# An antibody interface on a helical DUF6809 protein

A cysteine sat amid the acidic side chains and methionines of a largely helical site on a DUF6809 family protein from Oscillibacter. The binder was an antibody Fv, and the target sequence may represent just one domain of the protein.

Target: MSPLMQVIYEYVCSHGMRGYLDPQEHAHTTDCLTQLEEKLKASLQEKDKKAFQCCLDMAMELNSMESEAMFQAAFAAAKELA

Starting Fv: VH: QVQLVQSGAEVKKPGSSVKVSCKASGGSIDYNIYSWVRQAPGQGLEWMGWIIDVIGKTNYAQKFQGRVIITADESSNTAYMELNSLKSEDTAVYYCAKVEYEKVPGKDAHRRIGLGIWGQGTMVTVSS VL: DIVLTQTPLSLPVSLGDQASISCRSSQSLLRSNGNNSLHWYLQKPGQSPKLLIYKASNRFSGVPDRFSGSGSGTDFTLKISRVEAEDLGVYFCSQDRPFTPITFGAGTKLELK

Predicted structure:
Amino acid sequence: MSPLMQVIYEYVCSHGMRGYLDPQEHAHTTDCLTQLEEKLKASLQEKDKKAFQCCLDMAMELNSMESEAMFQAAFAAAKELA
Amino acid sequence: QVQLVQSGAEVKKPGSSVKVSCKASGGSIDYNIYSWVRQAPGQGLEWMGWIIDVIGKTNYAQKFQGRVIITADESSNTAYMELNSLKSEDTAVYYCAKVEYEKVPGKDAHRRIGLGIWGQGTMVTVSS
Amino acid sequence: DIVLTQTPLSLPVSLGDQASISCRSSQSLLRSNGNNSLHWYLQKPGQSPKLLIYKASNRFSGVPDRFSGSGSGTDFTLKISRVEAEDLGVYFCSQDRPFTPITFGAGTKLELK
Repeated sequence: MSPLMQVIYEYVCSHGMRGYLDPQEHAHTTDCLTQLEEKLKASLQEKDKKAFQCCLDMAMELNSMESEAMFQAAFAAAKELA
Repeated sequence: QVQLVQSGAEVKKPGSSVKVSCKASGGSIDYNIYSWVRQAPGQGLEWMGWIIDVIGKTNYAQKFQGRVIITADESSNTAYMELNSLKSEDTAVYYCAKVEYEKVPGKDAHRRIGLGIWGQGTMVTVSS
Repeated sequence: DIVLTQTPLSLPVSLGDQASISCRSSQSLLRSNGNNSLHWYLQKPGQSPKLLIYKASNRFSGVPDRFSGSGSGTDFTLKISRVEAEDLGVYFCSQDRPFTPITFGAGTKLELK
């Protein structure tokens, strides 16, 4: 990824997506997820809390990998149409 | 505050195996990802593999595939690295290291920030 | 595998000098979250490596503010504003992108002239 593409990518991840998110749906879903995670953690035994935390961390890593791949693929596709 | 304590130095003959232990102590409540990294005398750092202790999932560097076995005992917070079919080129200090994490703001998840805790190293000498 | 190229391999300095060490990656280390999966370690003589800078620019706990990291994507720099005797040793950059082999640069030895 070129230096300019890296700057554009960071802008998209940090700011550019805001116009494409429904703010009410996004906020509600985020809040629901947070509450579910907290409730489940509070009820788990210690060994299962470790596994659950690992799951949350890996899910975040996977999302990051897919977002990077999607950005590069979408950008390459758009260049082909130009 | 978290410490990694490794088993003591070993002298081995070519063709034999070595198993180094790495015990984590000092109060982390999270799962552990251990990496094993070696350093031959006067050389740089060479990553051998990692393990996620809660699921036992491993990933080995291609150079060591087939010779290294990394295991973990989650209940004792101990990781092990076994290297088989030893050669003189395997003479090195073997380190265990633990992945460090930071909390992601506004999320119930953590991000890796490198190998924050290292063991003291275990010298393995392979000589005939 | 992602290759990290450090320059210089040896950096002779006088105490009080500014020092600068470069690390170049064969692939971008910039993640979707805006962070770079690049870290710096210092190995003092006779000691284990210690984490110094994480995510390209963040000082790890206990690291003096004379150390700074910069760069993004493929080009990264570690700077020491005023070298002290305790800063001597070998500096390694490392990348730890998820689910790829972790790799290290060859190291830069910071030593007295």

All structures and outcomes were computed, with each mutation judged by its predicted interface and nothing measured. Antibody residues are marked HC (heavy chain) or LC (light chain) and numbered sequentially along each chain; unmarked residues belong to the target. Each variant was compared with the parent sequence, the best design up to that point.

## Contacts around M60, E61 and M65

HC K107, in CDR-H3, only grazed M60. The mutation HC K107S left the ranking about the same, and the parent sequence was kept. Serine made no steady contact, and neighbouring HC D108 lost its salt bridge to K41, suggesting that neither the lysine nor that bridge contributed much.

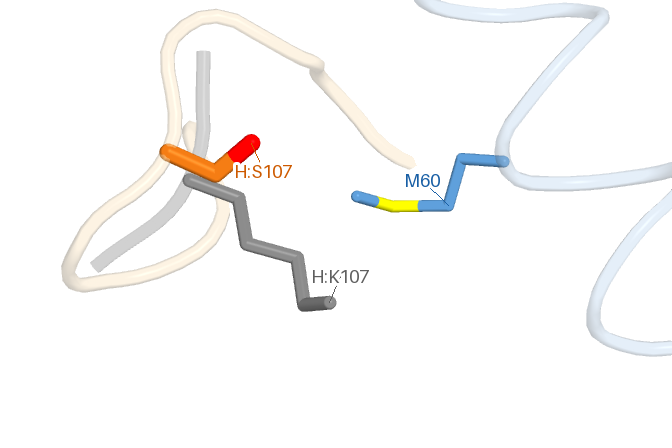
HC K107S near target M60, with the old side chain gray, the new one orange and target residues blue. Dashes in these pictures mark polar contacts in a single prediction; a bond that most other predictions lack is treated as absent in the text.

HC K107F replaced the same lysine with an aromatic ring. This variant ranked lower and was dropped. The model could not place it confidently, so no contacts explained the result; a rigid ring may have been harder to accommodate than flexible lysine or small serine.

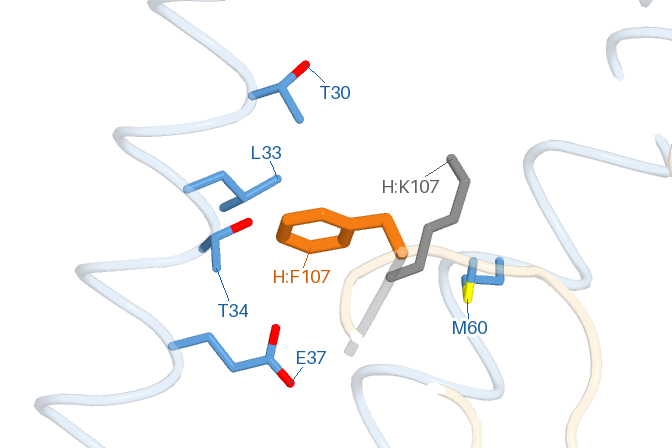
HC K107F with target T30, L33, T34, E37 and M60.

In CDR-L1, LC R31 formed a salt bridge with E61. With LC R31K the prediction was essentially unchanged, and arginine stayed. Lysine made the same bridge, so either positive side chain appeared to serve.

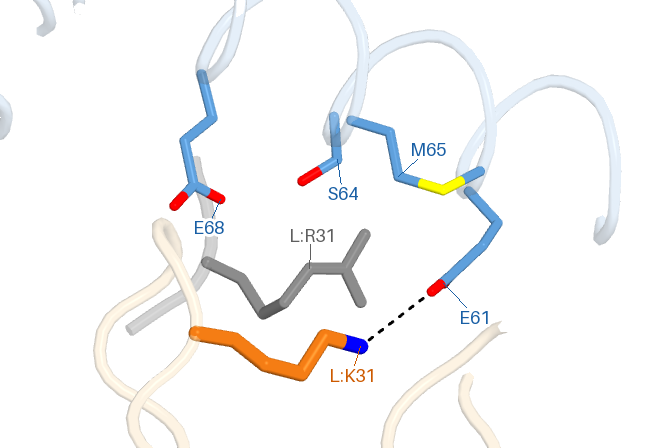
LC R31K with target E61, S64, M65 and E68.

LC F99W enlarged a CDR-L3 ring that rested against M65. It came out level with the parent sequence and was not adopted. Tryptophan held no steady contact, which implied that this packing was a minor part of the interface.

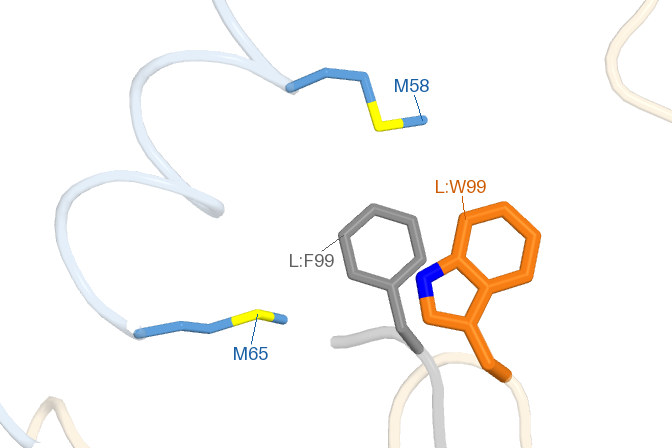
LC F99W with target M58 and M65.

## CDR-H3 between E37 and D57

HC D108 lay against L56 and paired with K41, but also sat near the like charge of E37. Reversing its charge with HC D108R made no appreciable difference to the ranking, and aspartate remained. Arginine lay along E37 and E38, and its backbone hydrogen-bonded to Q53, but it now approached the positive K41. One repulsion had probably been traded for another.

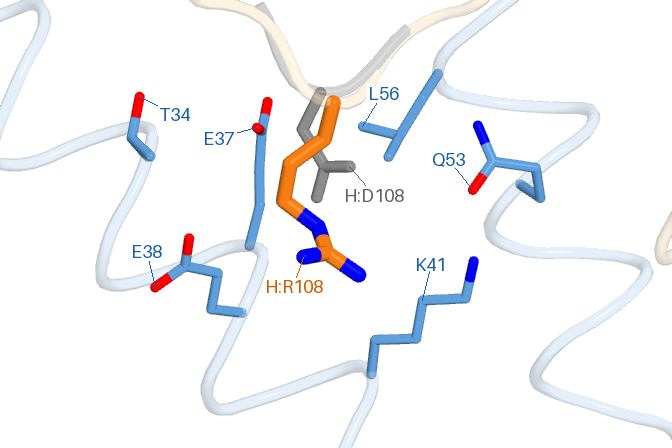
HC D108R with target T34, E37, E38, K41, Q53 and L56.

HC D108N gave the same aspartate, between E37 and K41, a neutral amide instead. The modelled interface improved, and this variant became the parent sequence. Asparagine hydrogen-bonded to E37 and the backbone of T34, touched E38, and bonded through its own backbone to Q53. LC R31 and LC S32 also gained polar contacts with E68. An amide can donate hydrogen bonds without repelling either charge, which likely suited this mixed patch.

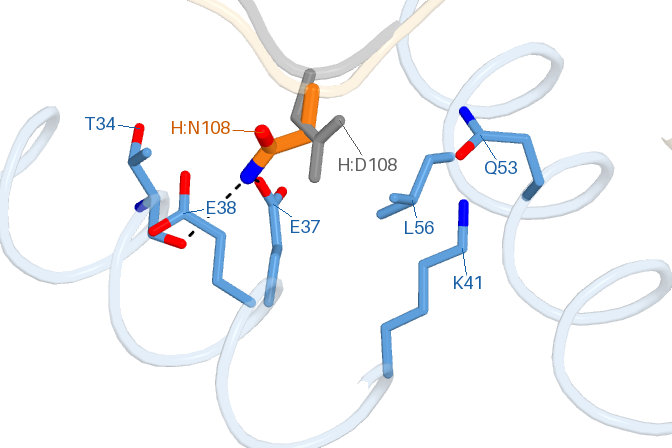
HC D108N with target T34, E37, E38, K41, Q53 and L56.

HC H110 packed against Q53 and hydrogen-bonded to it, while its backbone bonded to D57. The HC H110R variant was predicted to bind more tightly and was carried forward. Arginine gave up the hydrogen bond to Q53 but kept the other contacts and added a salt bridge to D57. Nearby, HC A109 gained packing with L56, and HC R111 with M60. A long, reliably positive side chain seemed a better partner for D57 than mostly neutral histidine.

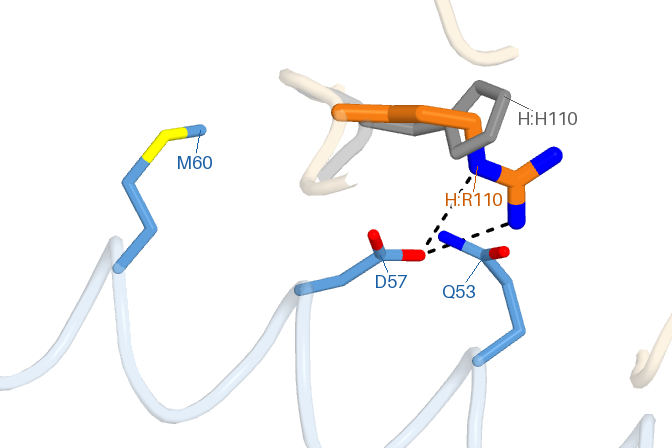
HC H110R with target Q53, D57 and M60.

## Across the heavy-chain loops

HC S28T added a methyl group to a CDR-H1 serine that just brushed K50. The ranking hardly moved, so serine was retained. Threonine found no steady partner, as might be expected at the rim of an interface.

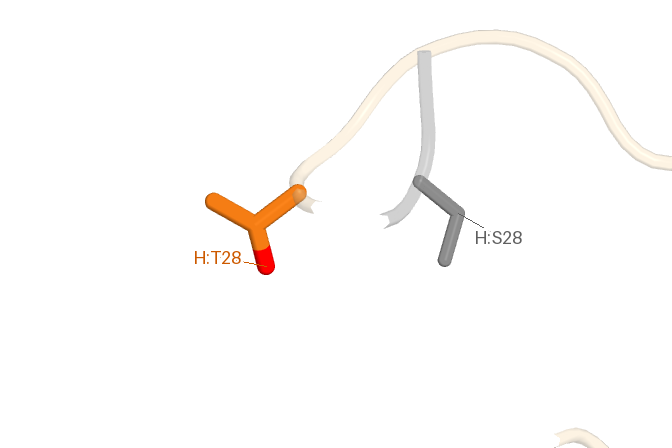
HC S28T, with the old binder laid onto the new pose and no target residue near enough to draw.

The next variant combined HC I52Q and HC G106L. The CDR-H2 isoleucine had packed against M58, while the CDR-H3 glycine had lightly touched T30 and T34. The pair ranked far lower and was discarded. No reliable pose emerged. Losing a hydrophobic contact or restricting a flexible loop could each have been costly, but the two effects could not be separated.

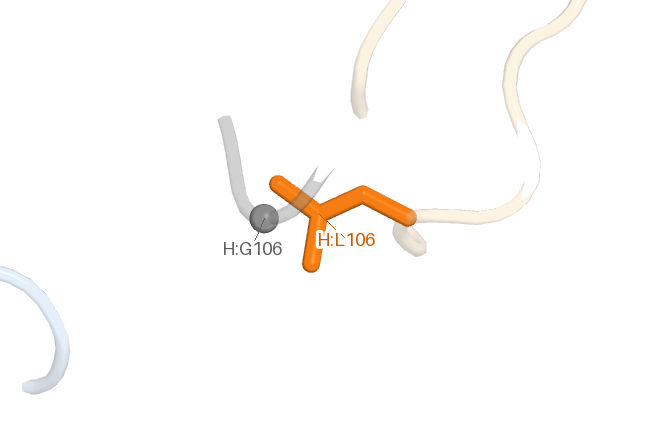
HC G106L, with the variant laid onto the earlier design's pose and no target residue near enough to draw.

HC N108G removed the side chain that hydrogen-bonded to E37 and the T34 backbone. This variant came out behind in the prediction, and asparagine stayed. Glycine made backbone bonds to E37 and Q53 but lost the bond to T34. Merely lacking a charge was apparently insufficient here, and the amide itself probably mattered.

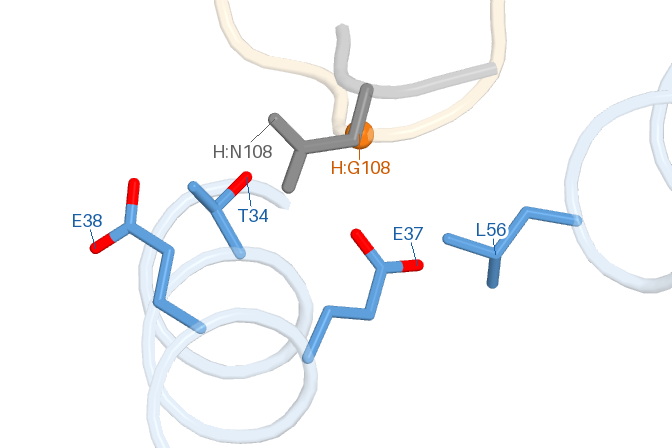
HC N108G with target T34, E37, E38 and L56.

HC A109 nestled against L56 and M60. When HC A109M lengthened it, the modelled interface deteriorated, and the mutation was rejected. Methionine reached the same two residues, while HC K107 gained contact with T30 and HC I52 lost M58. The extra bulk may have shifted the heavy chain without adding useful packing.

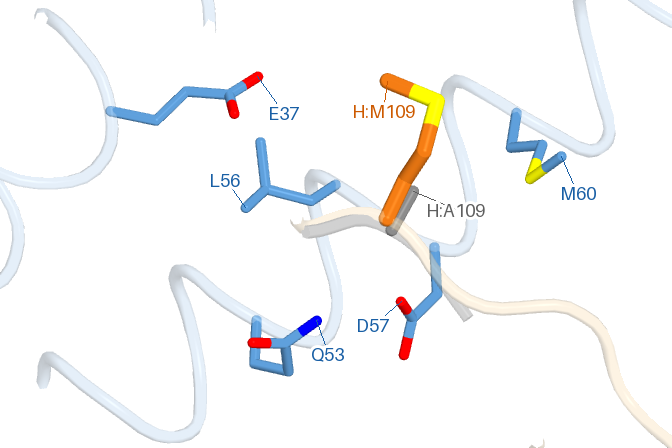
HC A109M with target E37, Q53, L56, D57 and M60.

## From the K50 edge to the amino terminus

HC I29R and LC S32G were made together. The isoleucine had skimmed E46 and K50; the serine had packed against E68 and bonded to it through its backbone. The double variant ranked higher and became the parent sequence. HC R29 only grazed K50, whereas the backbone of LC G32 bonded to both Q6 and E68. The HC S28 backbone bonded to K50, and LC S28 and LC L30 bonded to the M1 backbone, although LC R97 lost its salt bridge with E68. Glycine may have let CDR-L1 settle closer, but neither mutation was tested alone.

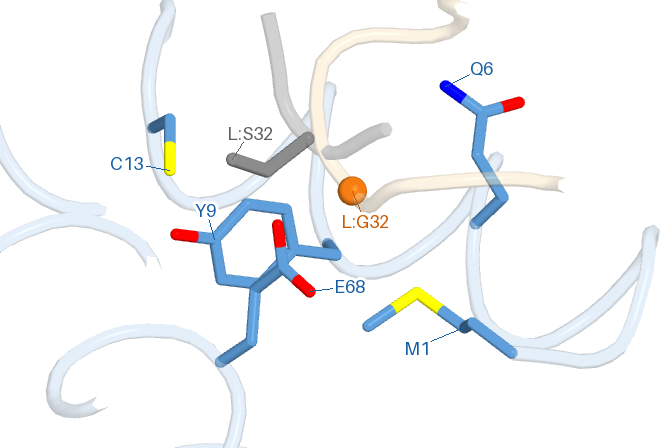
LC S32G with target M1, Q6, Y9, C13 and E68.

HC N108D and HC R110H restored two starting residues, replacing the amide bonded to T34 and E37 and the arginine paired with D57. Predicted binding was weaker, and the parent sequence stood. Aspartate regained K41 but again sat near E37, histidine bonded to Q53 without the D57 salt bridge, and HC A109 lost L56. This agreed with the earlier single mutations, though it did not apportion the loss.

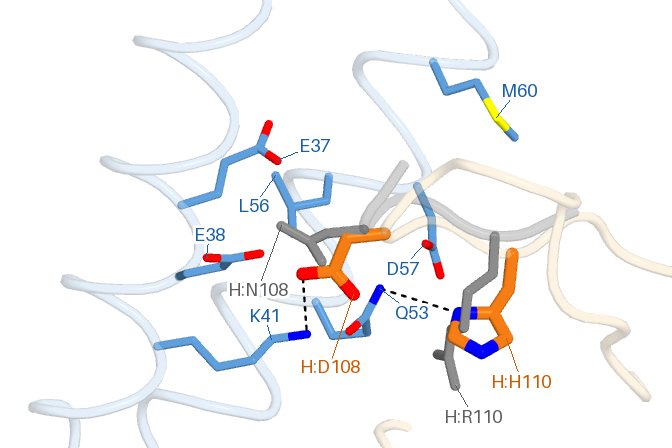
HC N108D and HC R110H with target E37, E38, K41, Q53, L56, D57 and M60.

HC V104W put a large ring in place of a CDR-H3 valine that lay against M60. It ranked lower and was set aside. Tryptophan still touched M60, and some contacts appeared elsewhere, including the LC R97 bridge to E68. However, the HC S28 bond to K50 and both light-chain bonds to M1 disappeared, suggesting that the ring had nudged the whole Fv.

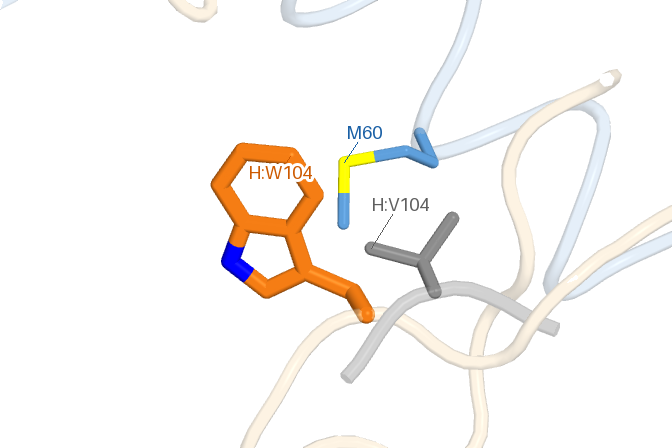
HC V104W with target M60.

HC Y31, in CDR-H1, spread across K50, Q53, C54 and D57 and hydrogen-bonded to D57. With HC Y31L the modelled interface deteriorated, so tyrosine was kept. Leucine scarcely reached K50. HC D53 gained a salt bridge to K50, but backbone bonds to K50, M1 and Q6 were lost. Leucine could probably replace neither the broad ring nor its hydroxyl.

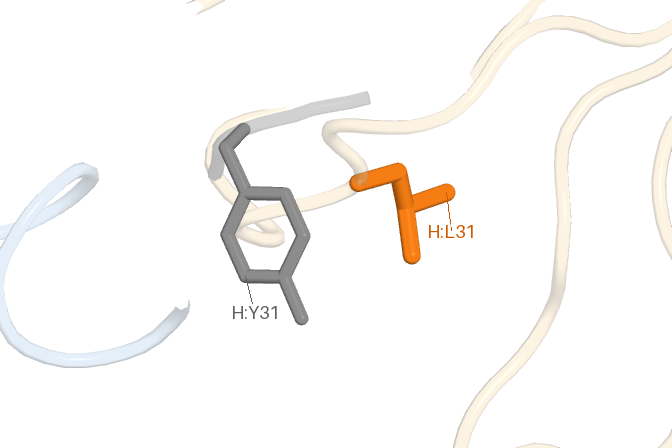
HC Y31L, with the old binder laid onto the new pose and no target residue near enough to draw.

## What the site wanted from a binder

The best design carried HC I29R, HC D108N, HC H110R and LC S32G. It ranked far higher than the starting Fv, with a moderately confident predicted interface.

Final Fv: VH: QVQLVQSGAEVKKPGSSVKVSCKASGGSRDYNIYSWVRQAPGQGLEWMGWIIDVIGKTNYAQKFQGRVIITADESSNTAYMELNSLKSEDTAVYYCAKVEYEKVPGKNARRRIGLGIWGQGTMVTVSS VL: DIVLTQTPLSLPVSLGDQASISCRSSQSLLRGNGNNSLHWYLQKPGQSPKLLIYKASNRFSGVPDRFSGSGSGTDFTLKISRVEAEDLGVYFCSQDRPFTPITFGAGTKLELK

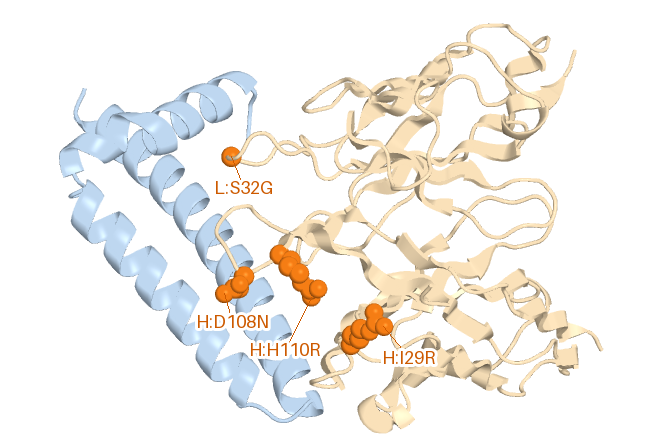
The final complex, with the target pale blue, the binder pale orange and side chains that differ from the start as orange spheres.

The predictions favored an interface centred on Q53, C54 and D57, with tyrosine at HC 31 covering the helix and arginine at HC 110 pairing with D57. Between E37 and K41, a neutral hydrogen-bonding amide at HC 108 did better than either charge or glycine. Around L56 and M60, compact hydrophobic residues were preferred at HC 104 and HC 109.

On the light chain, either arginine or lysine at LC 31 suited E61, and the best design added CDR-L1 hydrogen bonds to M1, Q6 and E68. Glycine at LC 32 was supported only in combination with HC R29.

The predictions argued against added bulk at HC 104, HC 107 and HC 109, against trading HC Y31 for leucine, and against changing HC I52 and HC G106 together to glutamine and leucine.